Mutational analysis of a minibinder against methylglyoxal synthase

The surface that this binder covers on methylglyoxal synthase from Pseudoalteromonas translucida is largely helical. It mixes aliphatic and aromatic side chains with charged ones and extends onto the enzyme's C-terminal tail. The binder is a chain of 67 residues that meets it with three helices. All structures and binding outcomes described here come from computation, and none has been measured.

Target sequence: MDQKIQSLPAKKNIALVAHDGKKAALKLWCIKHLNALSEHTLYATGTTGHLINKTTGLDVIQLLSGPMGGDQQLGAKIAEHEIHMLVFFWDPLASQPHDPDVKALLRLAAVWNIPVACNEVSADMLLSSPLMNVELERTLPDYEKYLATRQIDI

Starting binder sequence: SEEARRAKRTQKNKESMFFALLQAMEAGAPQEDHDDIKNFMRKVFGLYGLDFEKVYREVIRQLKAAQ

A model of the two together, with the target as the first chain:
Amino acid sequence: MDQKIQSLPAKKNIALVAHDGKKAALKLWCIKHLNALSEHTLYATGTTGHLINKTTGLDVIQLLSGPMGGDQQLGAKIAEHEIHMLVFFWDPLASQPHDPDVKALLRLAAVWNIPVACNEVSADMLLSSPLMNVELERTLPDYEKYLATRQIDI
Amino acid sequence: SEEARRAKRTQKNKESMFFALLQAMEAGAPQEDHDDIKNFMRKVFGLYGLDFEKVYREVIRQLKAAQ
């Protein structure tokens, strides 16, 4: 598959997702990084956005809840280049019905080569990076060229 | 026209979802994960009103052609 270079914008669209047992940790993380997060556009699944907005005053774009397909909505937005960074505090120590959805979502994020953090320390490092607030080049597969060079019936 | 722009957006979404499914399957997902990937993407297609089964058949055709 041919590759292309595309820039992530300086002001990023950041998806914030947490399983039920990690929502408090995500909230506290948003409080800790209030000023840094205010420089960006925030998305969240389900009621997480209401929690963040109520606690911090940050504006959050609401996605569907997990049971209603929020992870799928997020995956689609990653593939469409609308989401530029994923912060997903998931609980690997608890068996949950959404485990296959987590794997699928992380595969999409890896394919589209966006920054991902699945725990507080990684998320801290991403937000503290000198690369966080600048235009950042990424390499991703050139699917438009792939489709243009092949007979695809979809 | 607004209809033409909507149709172009719809076609772009279908192409993006086709590619997403192709890449997820091509990335060497273990066989045990294939059904989970299909189920995830079927729901994605459902949100967009897209025909998952048609697109999935084309993904499989492309994967076989690449071998």

Each mutant is made from, and compared with, the parent sequence, meaning the best binder so far. Mutations always refer to the binder.

1. In p.Lys12Asp/p.Asp36Phe, the original lysine has no stable partner, while the original aspartate rests on target Pro100. Engineered into the parent sequence, the pair is predicted to loosen binding and is discarded. The mutant cannot be placed reliably on the target, so no contacts explain the loss, and neither mutation can be blamed alone.

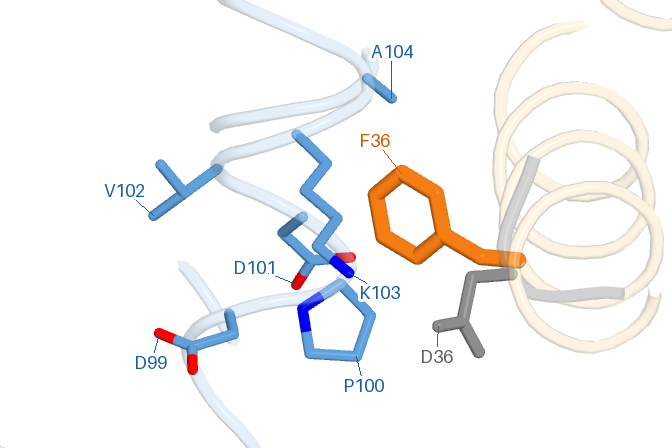
The p.Asp36Phe site near target Pro100, Asp101 and Lys103, with the old side chain gray, the new one orange and target residues blue. The close-ups each come from a single predicted structure, whose polar contacts are dashed; some don't hold up in repeat predictions, and the text doesn't count them.

2. The p.Ser16Leu mutation replaces a helix 1 serine that grazes target Ala79 and Tyr143. Here the change raises predicted binding slightly and is kept. Leucine lies against both residues and target Glu80, probably because its longer, nonpolar side chain fills space that serine leaves open.

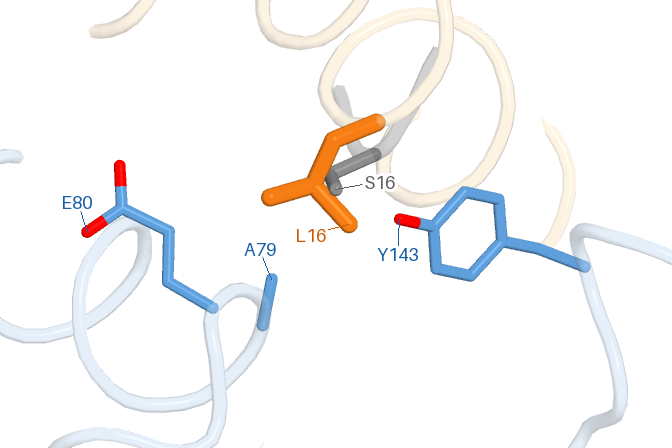
The p.Ser16Leu site with target Ala79, Glu80 and Tyr143.

3. In helix 3, p.Gln62Met removes a glutamine that touches target Ile152 and hydrogen-bonds to target Tyr146 and the Gln151 backbone. Relative to the parent sequence, the modelled interaction is neither stronger nor weaker, so glutamine stays. The binder shifts and methionine meets target Ile152 and Ile154, perhaps trading hydrogen bonds for comparable nonpolar contact.

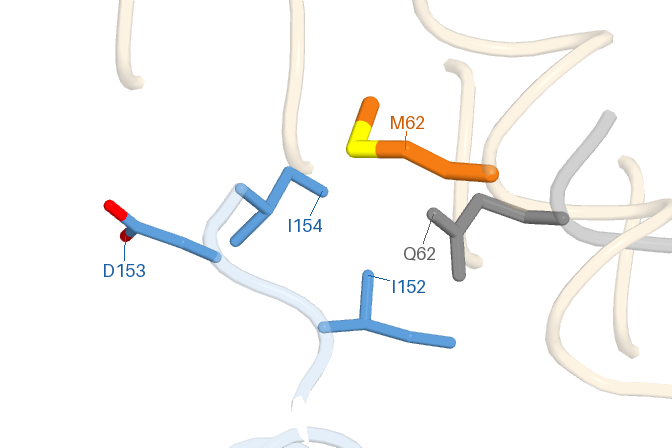
The p.Gln62Met site with target Ile152 and Ile154, the old binder overlaid on the new pose.

4. The p.Phe18His/p.Gln23Leu mutant alters a phenylalanine lying against target Tyr146, Leu147, Ile152 and Ile154, and a glutamine touching target Val111. The substitutions are about neutral for predicted affinity and are dropped. Histidine retains only the isoleucines, whereas leucine adds target Pro141, so a loss may offset a gain.

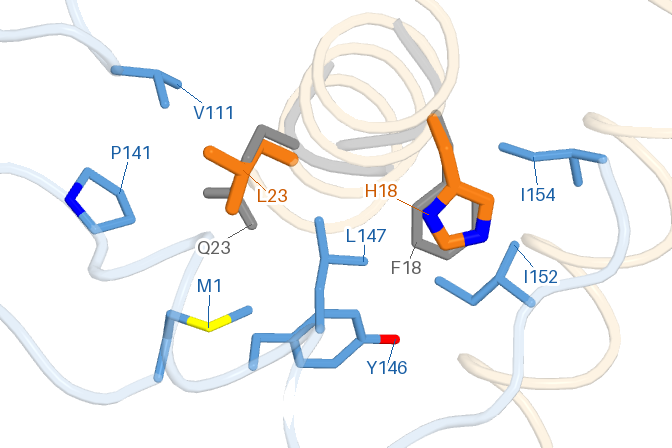
The p.Phe18His/p.Gln23Leu sites with target Val111, Pro141, Ile152 and Ile154.

5. With p.Gln23Phe/p.Gln62Glu, the glutamine on target Val111 changes alongside the one contacting target Tyr146, Gln151 and Ile152. The pair is predicted to preserve binding and is not adopted. In a shifted pose, phenylalanine spreads over a target patch including Pro141, Tyr143 and Tyr146. Glutamate finds no lasting partner and binder Lys14 releases target Ile154, which may cancel any benefit.

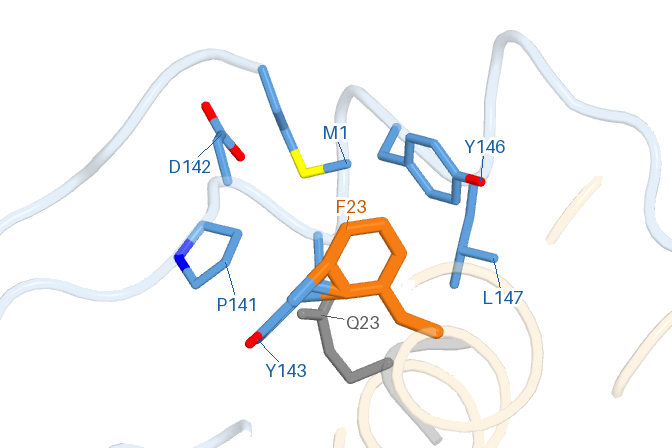
The p.Gln23Phe site with target Pro141, Tyr143 and Tyr146, the old binder overlaid on the new pose.

6. Made alone, p.Gln62Glu puts a charge on the side chain that hydrogen-bonds to target Tyr146 and the Gln151 backbone. Here computed binding holds steady, and the parent sequence stands. Glutamate keeps the tyrosine bond and forms a salt bridge with target Arg150, but binder Phe18 and Phe19 leave target Tyr146, possibly an even exchange.

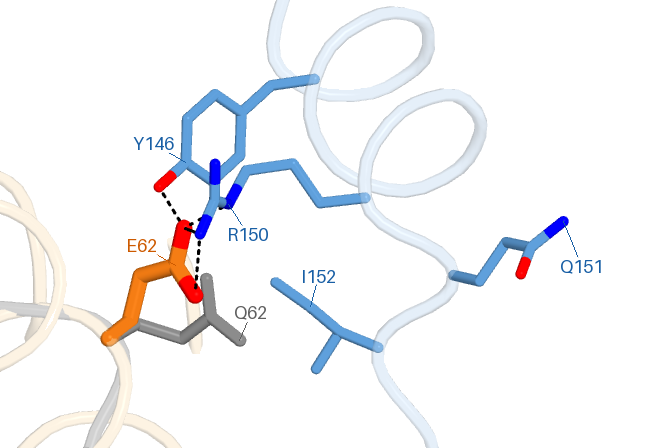
The p.Gln62Glu site with target Tyr146 and Arg150.

7. The p.Lys14Asn mutation shortens a lysine that lies along target Ile154 and hydrogen-bonds to its backbone. Relative to the parent sequence, the predicted interaction is weaker, so lysine stays. Asparagine only brushes target Ala76 in a shifted pose, and is probably too short to hold the tail.

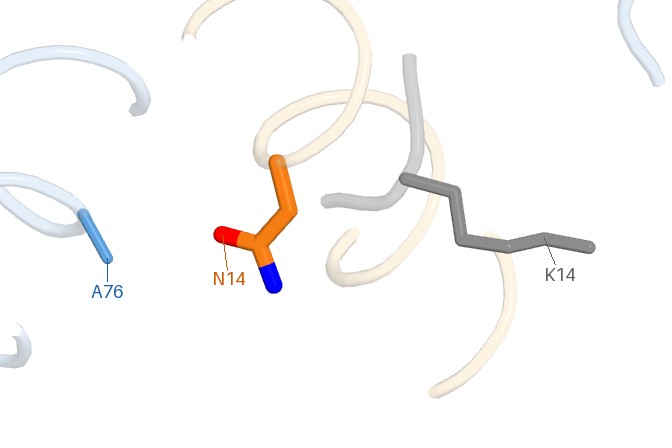
The p.Lys14Asn site with target Ala76, the old binder overlaid on the new pose.

8. In p.Leu16Asn, a polar amide replaces the leucine on target Ala79, Glu80 and Tyr143. The substitution is roughly neutral for modelled affinity and is set aside. The binder moves, bringing asparagine to target Leu147, and a new salt bridge from binder Lys14 to target Glu80 may compensate.

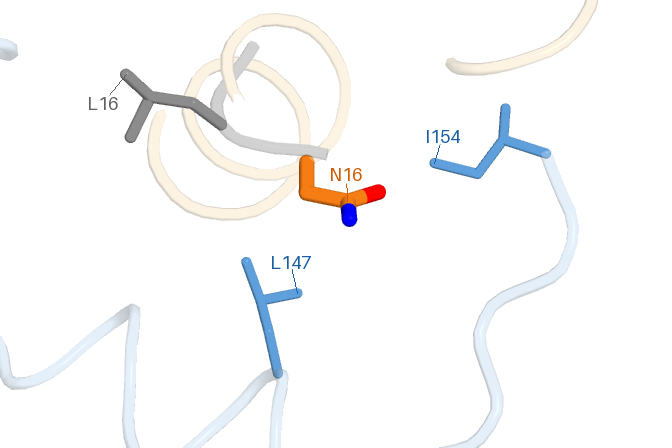
The p.Leu16Asn site with target Leu147 and Ile154, the old binder overlaid on the new pose.

9. The p.Leu16Ala mutation trims that same leucine, on target Ala79, Glu80 and Tyr143, to a methyl group. Introduced into the parent sequence, it loosens predicted binding and is rejected. The binder again moves and gains the same salt bridge, but alanine scarcely reaches target Leu147 and Ile154. Comparison with serine and asparagine suggests that size matters more here than polarity.

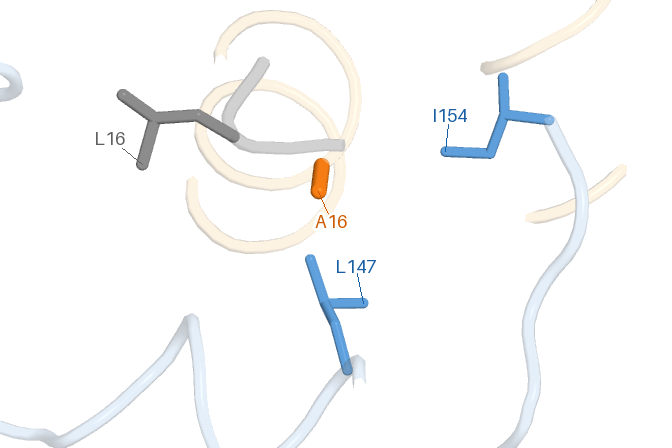
The p.Leu16Ala site with target Leu147 and Ile154, the old binder overlaid on the new pose.

10. In p.Ala24Leu/p.Gln31Glu, the original alanine skims target Arg107 and Leu108, and the glutamine has no regular target partner. Here the pair raises predicted binding, and both mutations are kept. Leucine settles against those target residues, while glutamate remains unengaged. Added packing is a plausible cause, although the mutations are not tested separately.

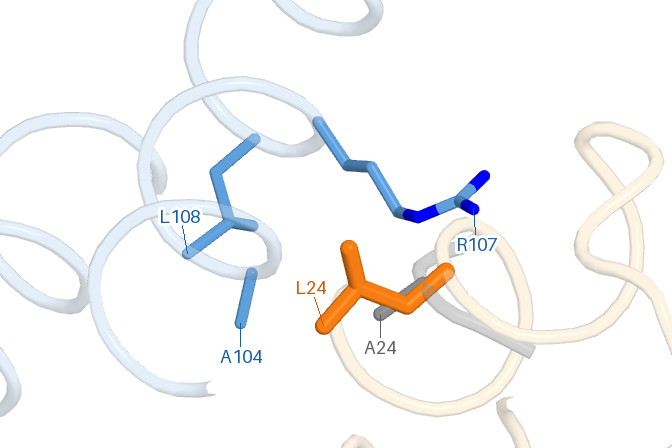
The p.Ala24Leu site with target Ala104, Arg107 and Leu108.

11. In helix 2, p.Val44Met lengthens a side chain touching target Gln72. Relative to the parent sequence, the computed interaction is slightly stronger, and methionine is adopted. It also reaches target Gly75 and Ala76, whose small size probably leaves room for a long, flexible neighbour.

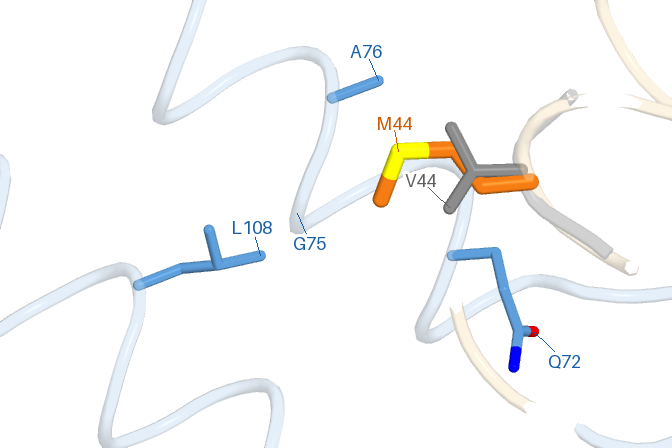
The p.Val44Met site with target Gln72, Gly75 and Ala76.

12. The p.Leu16Met/p.Asp33Glu mutant changes the leucine on target Ala79, Glu80 and Tyr143, and an aspartate salt-bridged to target Lys103 and Arg107. The substitutions slightly enhance predicted affinity and are carried forward. Glutamate keeps the bridges and methionine loses the tyrosine, so the contacts do not explain the gain.

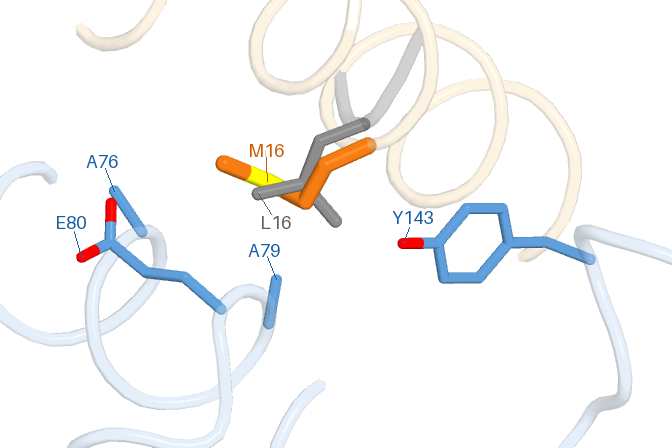
The p.Leu16Met site with target Ala79, Glu80 and Tyr143.

13. In p.Glu33Trp/p.Leu47Tyr, aromatics replace the glutamate paired with target Lys103 and Arg107 and a leucine against target Leu64, Gln72 and Gln73. Engineered into the parent sequence, they loosen predicted binding greatly and are discarded. Tryptophan touches target Lys103 but cannot form salt bridges, and tyrosine sits on target Gln73 and Ala76. Lost charge pairing, poorer fit or both may be responsible.

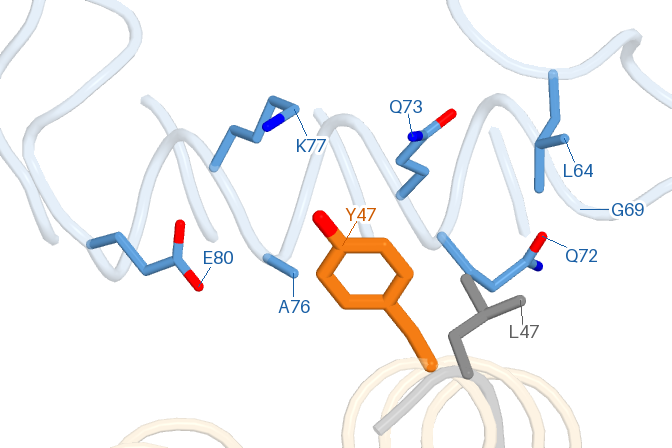
The p.Leu47Tyr site with target Leu64, Gln72, Gln73 and Ala76.

14. The p.Lys43Tyr mutation replaces a lysine that touches target Gly69 and Gln72 and hydrogen-bonds to the target Pro67 backbone. Here modelled binding stays level, and lysine remains. In a shifted pose, tyrosine bonds to the backbone of target Met68 instead, apparently doing a similar job.

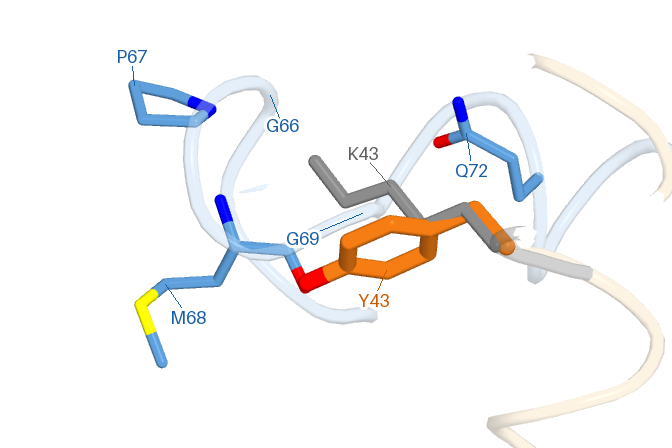
The p.Lys43Tyr site with target Pro67, Met68, Gly69 and Gln72.

15. The p.Gln62Glu mutation recurs in the updated parent sequence, where glutamine still contacts target Tyr146, Gln151 and Ile152. The predicted interaction is neither stronger nor weaker, and glutamine is retained. The bridge to target Arg150 returns, again perhaps offset by lost aromatic packing on target Tyr146.

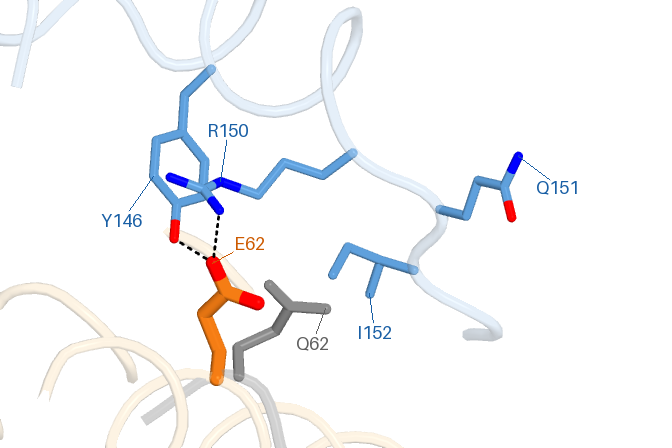
The p.Gln62Glu site with target Tyr146, Arg150, Gln151 and Ile152.

16. With p.Asp36Ile, the side chain on target Pro100 becomes nonpolar. The substitution is essentially neutral for computed affinity and is not kept. Isoleucine touches the same proline, suggesting that this contact does not need a charge.

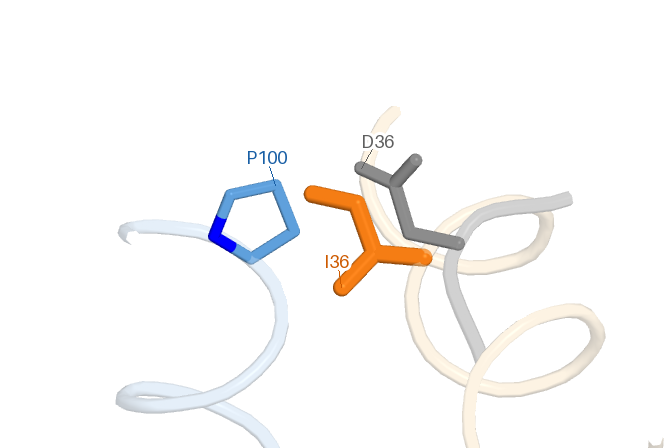
The p.Asp36Ile site with target Pro100.

17. The p.Gln11Trp mutation enlarges a residue in marginal contact with target Ile154. Built into the parent sequence, it is predicted to preserve binding and is left out. Tryptophan rests against the isoleucine, but losses elsewhere, including the bridge from binder Glu33 to target Lys103, may balance this.

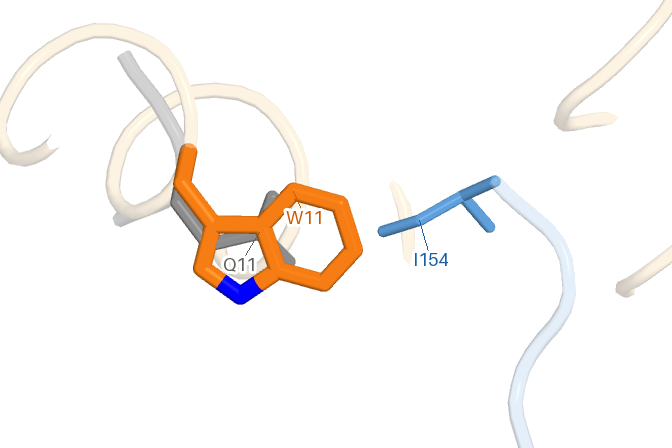
The p.Gln11Trp site with target Ile154.

18. In p.Gln23Glu, the amide touching target Val111 becomes a carboxylate. Here the change raises predicted binding slightly and is kept. Glutamate adds contact with target Trp112 and Tyr143, and a hydrogen bond to that tyrosine may account for the gain.

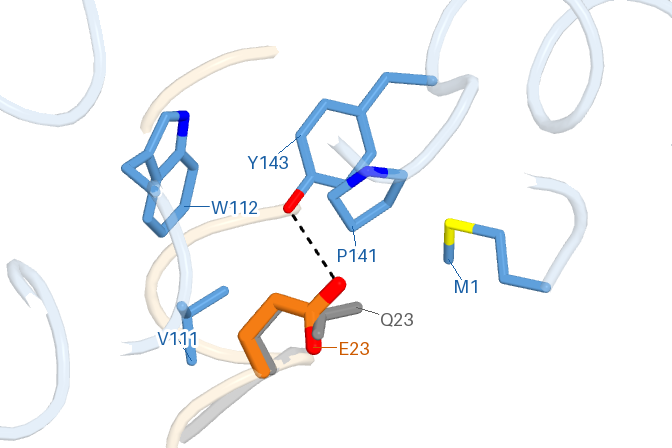
The p.Gln23Glu site with target Val111, Trp112 and Tyr143.

19. The p.Lys12Asp/p.Asn13Phe mutant replaces a lysine lacking a stable partner and an asparagine that grazes target Glu80. Relative to the parent sequence, the predicted interaction is far stronger, and both mutations are adopted. The binder shifts, with phenylalanine covering target Ala76, Ala79 and Glu80. Aspartate lies near the like charge of that glutamate, which gains a salt bridge from binder Arg9. Burying the ring against the alanines plausibly outweighs the repulsion, but neither mutation is tested alone.

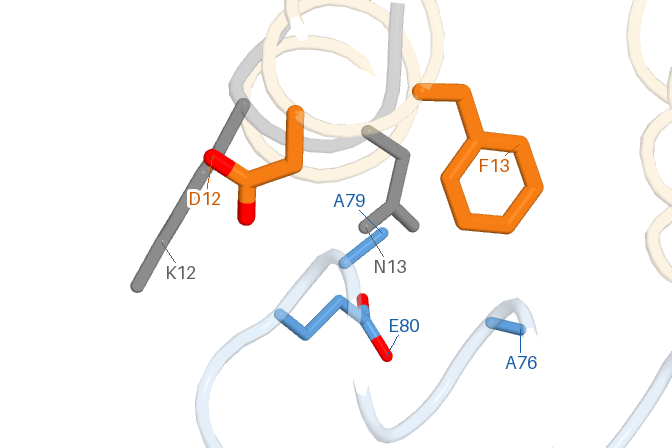
The p.Lys12Asp/p.Asn13Phe sites with target Ala76, Ala79 and Glu80, the old binder overlaid on the new pose.

The best design overall is mutant 19, which is predicted to bind far better than the start. It carries p.Lys12Asp/p.Asn13Phe/p.Ser16Met/p.Gln23Glu/p.Ala24Leu/p.Gln31Glu/p.Asp33Glu/p.Val44Met, and its interface is modelled with confidence.

Final binder sequence: SEEARRAKRTQDFKEMMFFALLELMEAGAPEEEHDDIKNFMRKMFGLYGLDFEKVYREVIRQLKAAQ

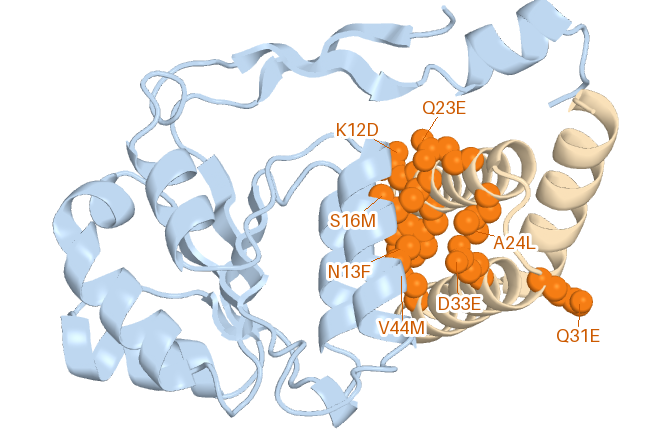
The whole final complex, with the target pale blue, the binder pale orange and side chains that differ from the start as orange spheres.

The predictions favor substantial nonpolar side chains along the target helix spanning Gln72 to Glu80, supplied by binder Phe13, Met16, Met44 and Leu47. Binder Leu24 rests on target Arg107, and binder Phe18 and Phe19 cover target Tyr143 and Tyr146. Binder Phe40 lies between target Gln72 and the helix bearing Leu108, although it is never varied.

Among the binder's polar positions, the predictions favor an acid at 33, facing target Arg107, and lysine at 14, which finally hydrogen-bonds to target Tyr143. Glutamate at 23 is slightly preferred, though its contacts do not survive the last shift in pose. Binder positions 11, 36, 43 and 62 accept the replacements tried without predicted benefit.

The changes to avoid in the binder are shortening position 14 to asparagine, shrinking 16 to alanine, and combining tryptophan at 33 with tyrosine at 47. Aspartate at 12 depends on its context: the predictions disfavor it alongside phenylalanine at 36, but strongly favor it alongside phenylalanine at 13.